# Swapping side chains on a minibinder for NinB

The target is the NinB protein from Rhodanobacteraceae.

Target sequence: MTQTFTLNAGGVERADVMASAVRFIAGLPGSKSWKVEIKESRKGRTLDQNAALWAVAYPPLREATGHSVEDLHEYFCGEYFGWTEYEVMGNPRSRPIRTTTTGEDGKRDLIDARTFSDFYATVQRIAAGMGVIIPDPDPFHGDAGRWAA

Starting binder: SDEATKRFLHKAFKILKEPYEEKMAKEVKSDEDEDNIENPHGGLQYLLKLYEKYLPNSPVTPEDQKMLDFLRQ

All structures and effects here come from computer prediction, and none has been confirmed by experiment.

## Ser1→Gly + Pro19→Met + Lys49→Val + Leu50→Ser

What happens when these swaps enter the starting binder, our working design? Predicted affinity falls sharply, and no reliable pose emerges. Binder Lys49 formed a salt bridge with target Asp48, and Leu50 rested on target Pro139. Valine has no charge and serine little nonpolar surface, so either could contribute, though the other swaps cannot be excluded.

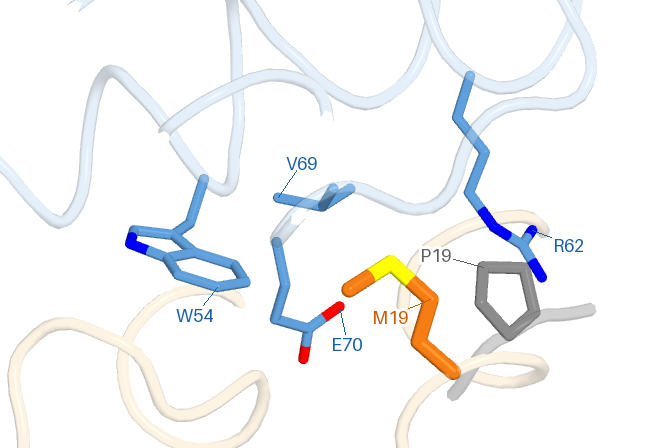
Pro19→Met near target Val69 and Glu70, with the old side chain gray, the new one orange and target residues blue. Here and below, any dashes link polar atoms that lie close in one sampled model; only those that persist from model to model count as bonds in the text.

## Lys11→Tyr + Pro19→His

Do aromatic rings suit the first helix here? The variant is expected to be a much weaker binder, with no dependable placement. Lys11 lay against target Glu63 and paired with its charge, which tyrosine cannot do. Pro19 only grazed the target, but replacing it may alter the helix.

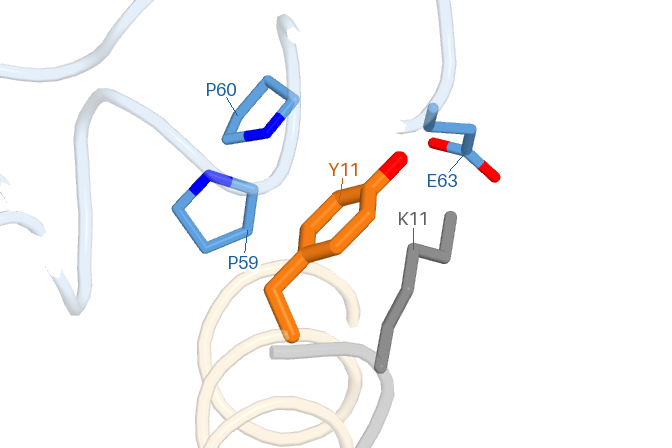
Lys11→Tyr, overlaid on the earlier pose, near target Pro59, Pro60 and Glu63.

## Ala12→Phe + Glu38→Ser

What if one side chain grows while another shrinks? The calculation strongly disfavors the pair and settles on no clear complex. Ala12 sat against target Pro59, where phenylalanine may not fit. Glu38 hydrogen-bonded to target His73, Thr99 and Thr101, probably beyond serine's reach.

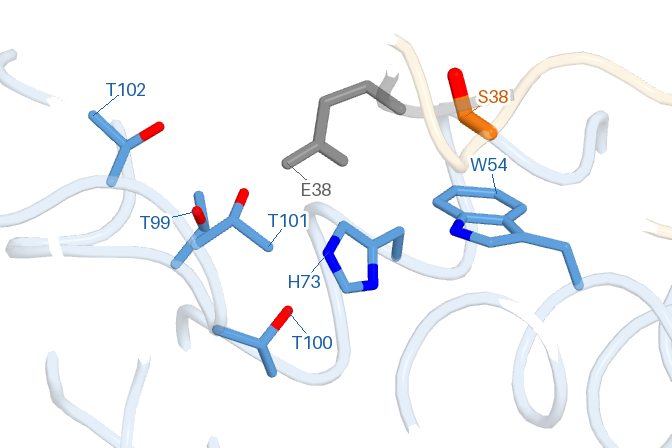
Glu38→Ser near target His73, Thr99 and Thr101.

## Leu16→Ile + Pro19→His + Gly42→Tyr + Gly43→Phe

How do rings fare in place of glycines? Predicted affinity is far lower, and the pose is uncertain. The glycines lightly touched the target helix bearing Ala51, Trp54 and Ala55, so large rings may hold the helices apart. Branching at position 16 could also disturb the packing leucine made with target Trp54 and Val69.

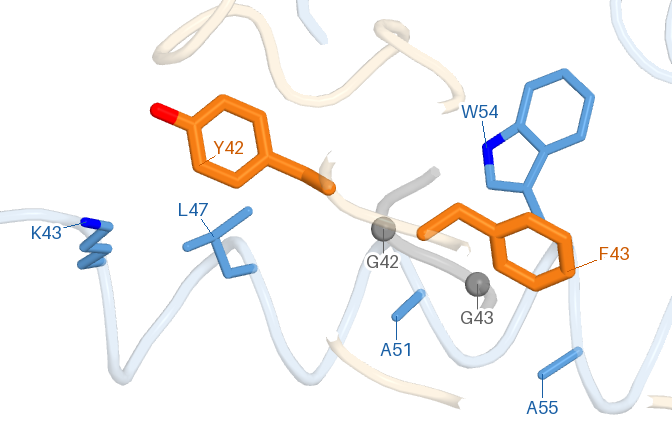
Gly42→Tyr + Gly43→Phe near target Ala51, Trp54 and Ala55.

## Glu32→Asp + Asp33→Gln + Tyr46→Glu + Tyr54→Lys

Can charged residues stand in for the second helix's tyrosines? This variant is greatly inferior by the score and lacks a trustworthy pose. Tyr46 covered target Asp48, Ala51, Ala52, Ala55 and Val56, and hydrogen-bonded to the backbone of Pro137. Tyr54 lay along target Asp138, Phe140 and His141, adding hydrogen bonds. Flexible charged chains probably replace these rings poorly, and the shorter Asp32 may miss Glu32's salt bridge with target Arg108.

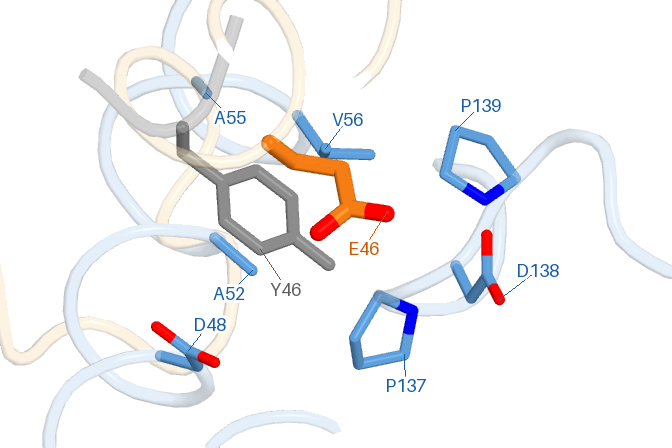
Tyr46→Glu, overlaid on the earlier pose, near target Asp48, Ala55, Val56 and Pro137.

## Asp31→Glu + Asp33→Tyr

Does the start of the second helix matter? Predicted affinity is essentially unchanged, so the working design stays. Asp31 had no lasting contact, Asp33 only brushed target Arg108, and neither replacement engages the target. Elsewhere, Lys11 stops packing against target Glu63, and Glu38 against target Thr99, at no evident net cost.

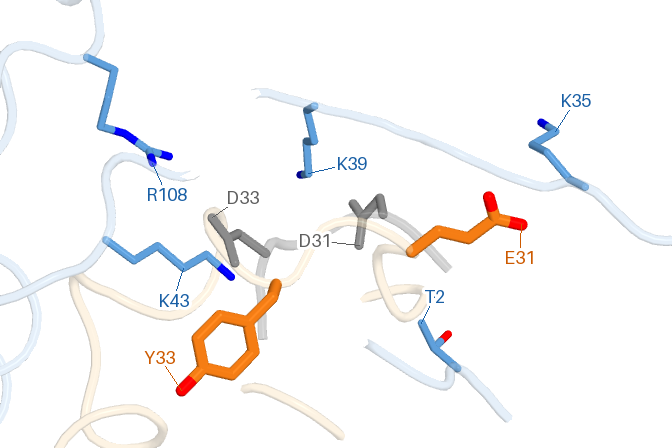
Asp31→Glu + Asp33→Tyr, with target Lys43 and Arg108 among the residues drawn.

## Phe8→Asn + Tyr54→Ile

What comes of removing a ring from each helix? Predicted affinity drops steeply, leaving no convincing pose. Phe8 nestled among target Val56, Pro135 and Phe140, a greasy patch ill suited to asparagine. Isoleucine lacks Tyr54's flat face and hydroxyl. Both rings touched target Phe140, so that loop may lose support from both helices.

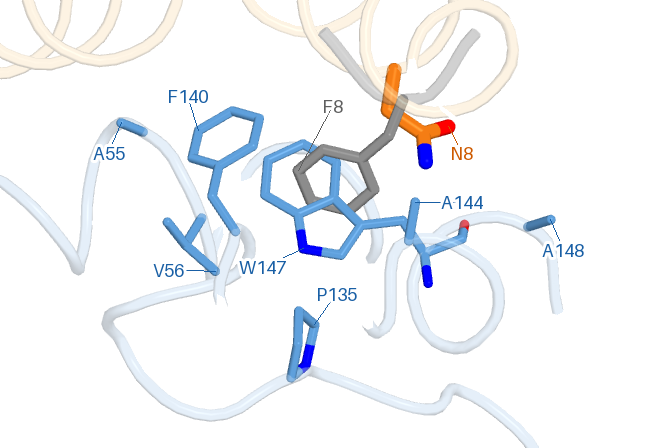
Phe8→Asn near target Val56, Pro135 and Phe140.

## Pro19→Tyr + Tyr46→His + Lys49→Asp + Tyr54→Val

How do smaller residues along the second helix perform? The variant is expected to bind much more weakly, and its position is unresolved. Asp49 would face target Asp48 with a like charge where lysine offered attraction. His46 and Val54 would also cover less surface than the tyrosines did, so several explanations compete.

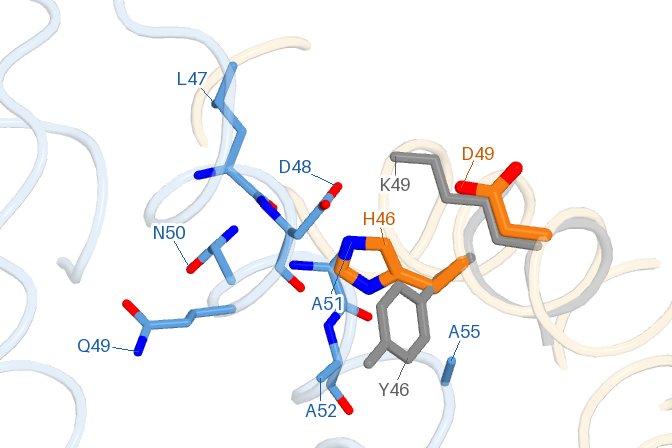
Tyr46→His + Lys49→Asp, overlaid on the earlier pose, near target Asp48, Ala52 and Ala55.

## Asn36→His + Tyr46→Phe + Leu47→Phe + Lys53→Arg

Are chemically similar replacements interchangeable? This set is heavily disfavored by the calculation, with no credible pose. Phe46 lacks the hydroxyl that could bond to the backbone of target Pro137, while Phe47 adds bulk where leucine met target Ala55. Arginine keeps the charge that Lys53 paired with target Asp138, making it a less obvious suspect.

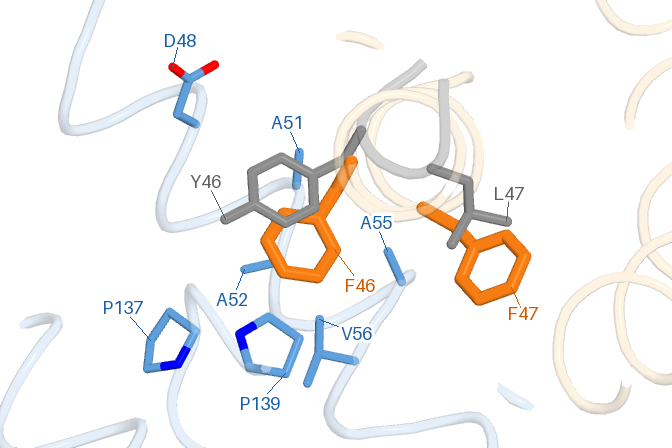
Tyr46→Phe + Leu47→Phe, overlaid on the earlier pose, near target Ala55, Val56 and Pro137.

## Ile15→Val + Leu47→Gln

What if one nonpolar residue shortens and another turns polar? Predicted affinity is much lower, and no firm placement is found. Ile15 leaned on target Pro59 and Arg62, and valine offers less reach. Glutamine would put an amide against the methyl group of target Ala55, plausibly a poorer partner than leucine.

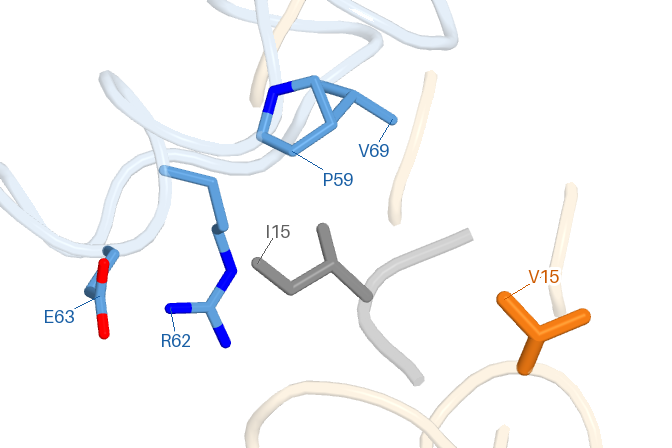
Ile15→Val, overlaid on the earlier pose, near target Pro59 and Arg62.

## Pro19→Asn + Ser30→Glu + Asp31→Glu + Ile37→Asn

What do these polar replacements achieve? The variant is inferior by the score. Asn19 gains a hydrogen bond to target Glu70, and the backbone of Asn37 gains one to target Asn50, while positions 30 and 31 stay unengaged. Pro40 also picks up target Val69. However, Glu38 loses its bond to target His73 and its packing on Thr99, and Lys11 its packing on target Glu63. New hydrogen bonds do not guarantee a net gain.

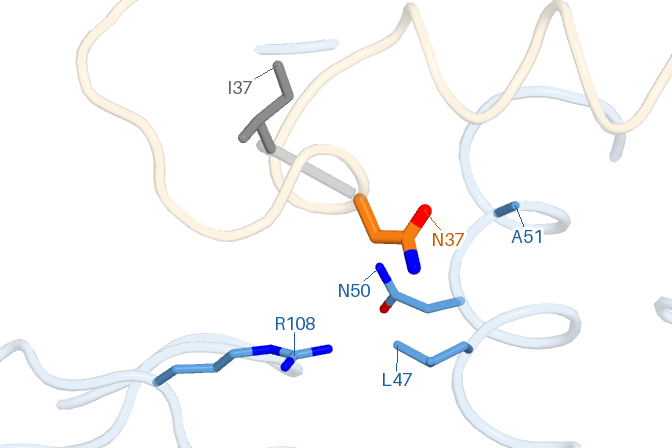
Ile37→Asn near target Asn50 and Ala51.

## Glu38→Arg + Asn39→Asp + Leu47→Gln + Lys53→Ile

How does rearranging the second helix's charges play out? Predicted affinity plunges, and the complex is poorly defined. Arginine cannot accept hydrogen bonds as Glu38 could near target His73, Thr99 and Thr101, and Ile53 cannot pair with target Asp138. Gln47 again brings polarity to target Ala55, so no single cause stands out.

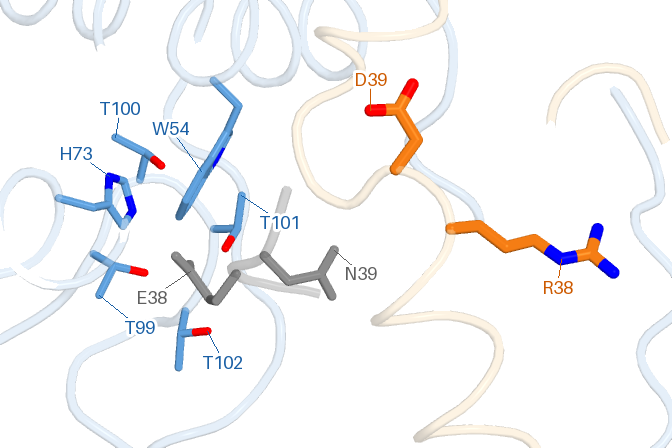
Glu38→Arg + Asn39→Asp, overlaid on the earlier pose, near target Trp54, His73 and Thr99.

## Ser1→Tyr + Leu16→Gln + Ser30→Glu + Asn39→Ile

What about swaps scattered along the chain? A far weaker binder is expected, without a reliable pose. Gln16 is a plausible cause, since it brings an amide to target Trp54 and Val69, where leucine packed. Ser1 bonded to target Asp143 through the backbone, Asn39 only skimmed target Trp54, and Ser30 had no lasting contact.

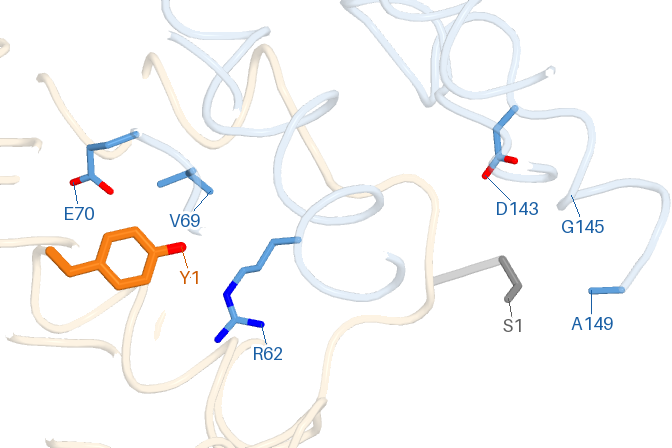
Ser1→Tyr, overlaid on the earlier pose, with target Asp143, Gly145 and Ala149 among the residues drawn.

## Pro19→Gln + Glu32→Ala + Asn36→Leu + Leu47→Phe

Does a more nonpolar second helix pay off? The calculation disfavors this variant by a wide margin and cannot place it with confidence. Ala32 gives up the salt bridge to target Arg108, and Phe47 may again fit poorly against target Ala55. The faint earlier contacts of Pro19 and Asn36 explain little.

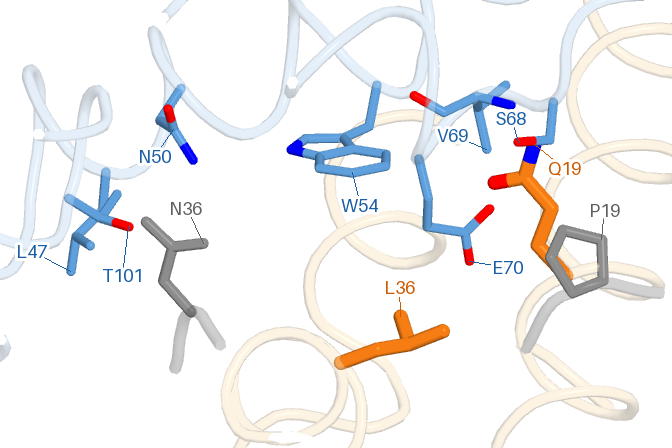
Pro19→Gln + Asn36→Leu, overlaid on the earlier pose, near target Trp54, Val69 and Glu70.

## Gly43→Phe + Tyr46→Lys + Leu47→Ile + Tyr54→Ile

Can a ring at position 43 make up for rings removed further along? Predicted affinity falls a long way, and the pose is again in doubt. Phe43 may crowd target Ala51, Trp54 and Ala55, while Lys46 and Ile54 cannot reproduce the tyrosines' flat packing surfaces. Even Ile47 changes the shape presented to target Ala55.

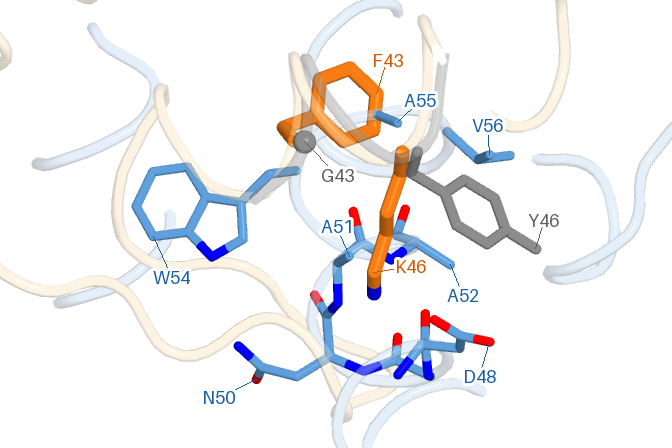
Gly43→Phe + Tyr46→Lys, overlaid on the earlier pose, near target Ala51, Trp54 and Ala55.

## Asp2→Ala + Thr5→Ile

What happens when the first helix begins with less polar residues? Predicted affinity rises, and this variant becomes the working design. Thr5 touched target Phe140, whereas Ile5 reaches both Phe140 and Trp147, aromatic partners suited to its hydrocarbon chain. Position 2 has no lasting contact either way, so Ile5 is the likelier contributor, though it is not tested alone.

Elsewhere, Ser1 forms a backbone hydrogen bond with target Trp147, Asn39 settles against target Trp54, and Leu50 against target Phe140. The gain comes despite Glu38 letting go of target His73 and Thr99.

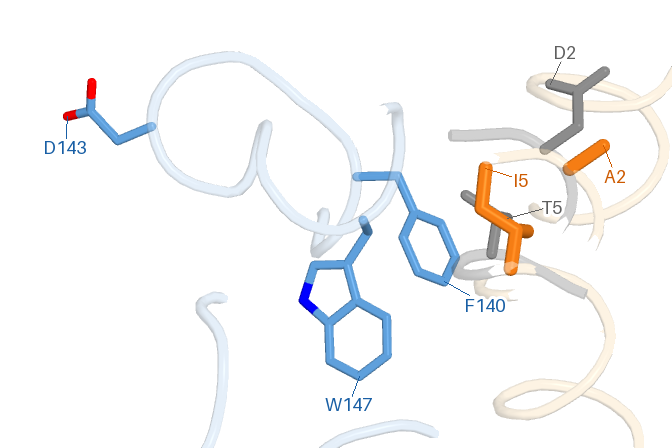
Asp2→Ala + Thr5→Ile near target Phe140, Asp143 and Trp147.

## Ala2→Asp + Asp35→Glu + Asn36→Tyr + Pro40→Leu

With Ile5 kept, what follows from restoring Asp2 and enlarging side chains on the second helix? The variant is expected to be a much stronger binder, and it becomes the working design. Asn36 and Pro40 had no lasting contacts in the previous working design. Now Tyr36 and Leu40 both lie against target Trp54, and Tyr36 also meets target Glu70. Covering the tryptophan plausibly helps, and leucine may suit the helix better than proline.

Asp35 had bonded to target Thr102 and paired with Arg108. The longer Glu35 gives up that salt bridge but hydrogen-bonds to target Thr99, Thr101 and Thr102. Lys23 gains a salt bridge to target Glu70, Ser1 loses its bond to target Trp147, and position 2 stays unengaged. No swap can take sole credit.

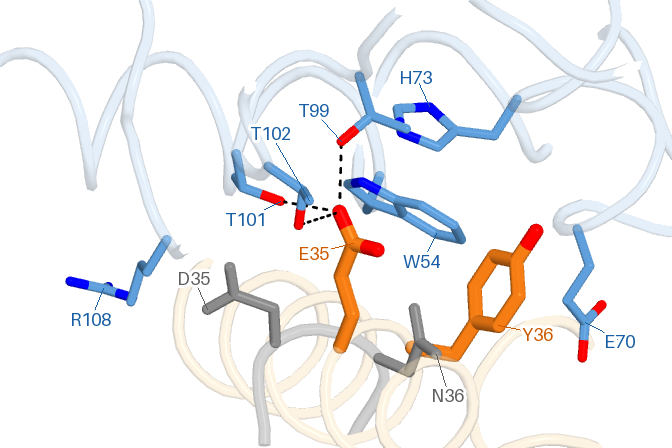
Asp35→Glu + Asn36→Tyr near target Trp54, Glu70, Thr99, Thr101 and Thr102.

## The resulting design

The best design overall carries Thr5→Ile + Asp35→Glu + Asn36→Tyr + Pro40→Leu. Its predicted affinity is far higher than the starting binder's, and its interface is modelled with confidence.

Final binder: SDEAIKRFLHKAFKILKEPYEEKMAKEVKSDEDEEYIENLHGGLQYLLKLYEKYLPNSPVTPEDQKMLDFLRQ

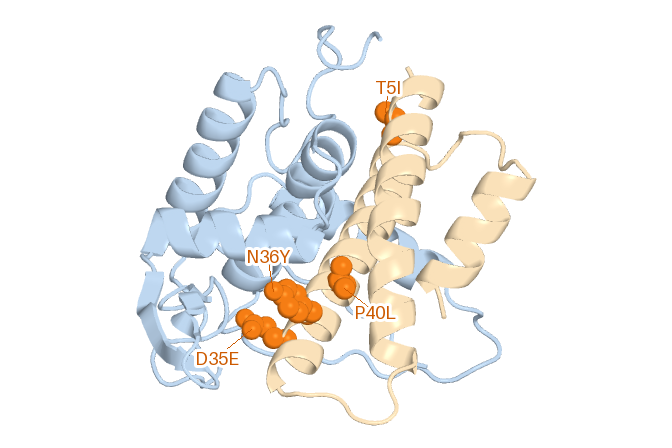
The whole final complex, with the target pale blue, the binder pale orange and side chains that differ from the start as orange spheres.

## What this target wants from a binder

The predictions favor nonpolar cover for the target's aromatic residues. Binder Ile5, Phe8, Leu9, Leu50 and Tyr54 gather around target Phe140, with Phe8 also reaching Trp147. Binder Leu16, Tyr36, Asn39 and Leu40 surround target Trp54. Between these patches, binder Ala12 and Ile15 fit against target Pro59, while Tyr46 and Leu47 lie over target Ala55. Tyrosine appears to suit positions 46 and 54 because it combines broad packing with hydrogen bonding.

Around this core, the predictions favor matched polar partners. Binder Lys11, Lys23, Lys49 and Lys53 pair with target Glu63, Glu70, Asp48 and Asp138, respectively. Binder Glu35 bonds to the target's threonine-rich loop, and Glu38 now pairs with target Arg108.

The calculations disfavor variants that add bulk at binder positions 12, 42 or 43, put polar residues at 8, 16 or 50, replace Tyr46, Leu47 or Tyr54, or remove the lysines' charges. Since every swap came with others, these cautions are inferences from combinations.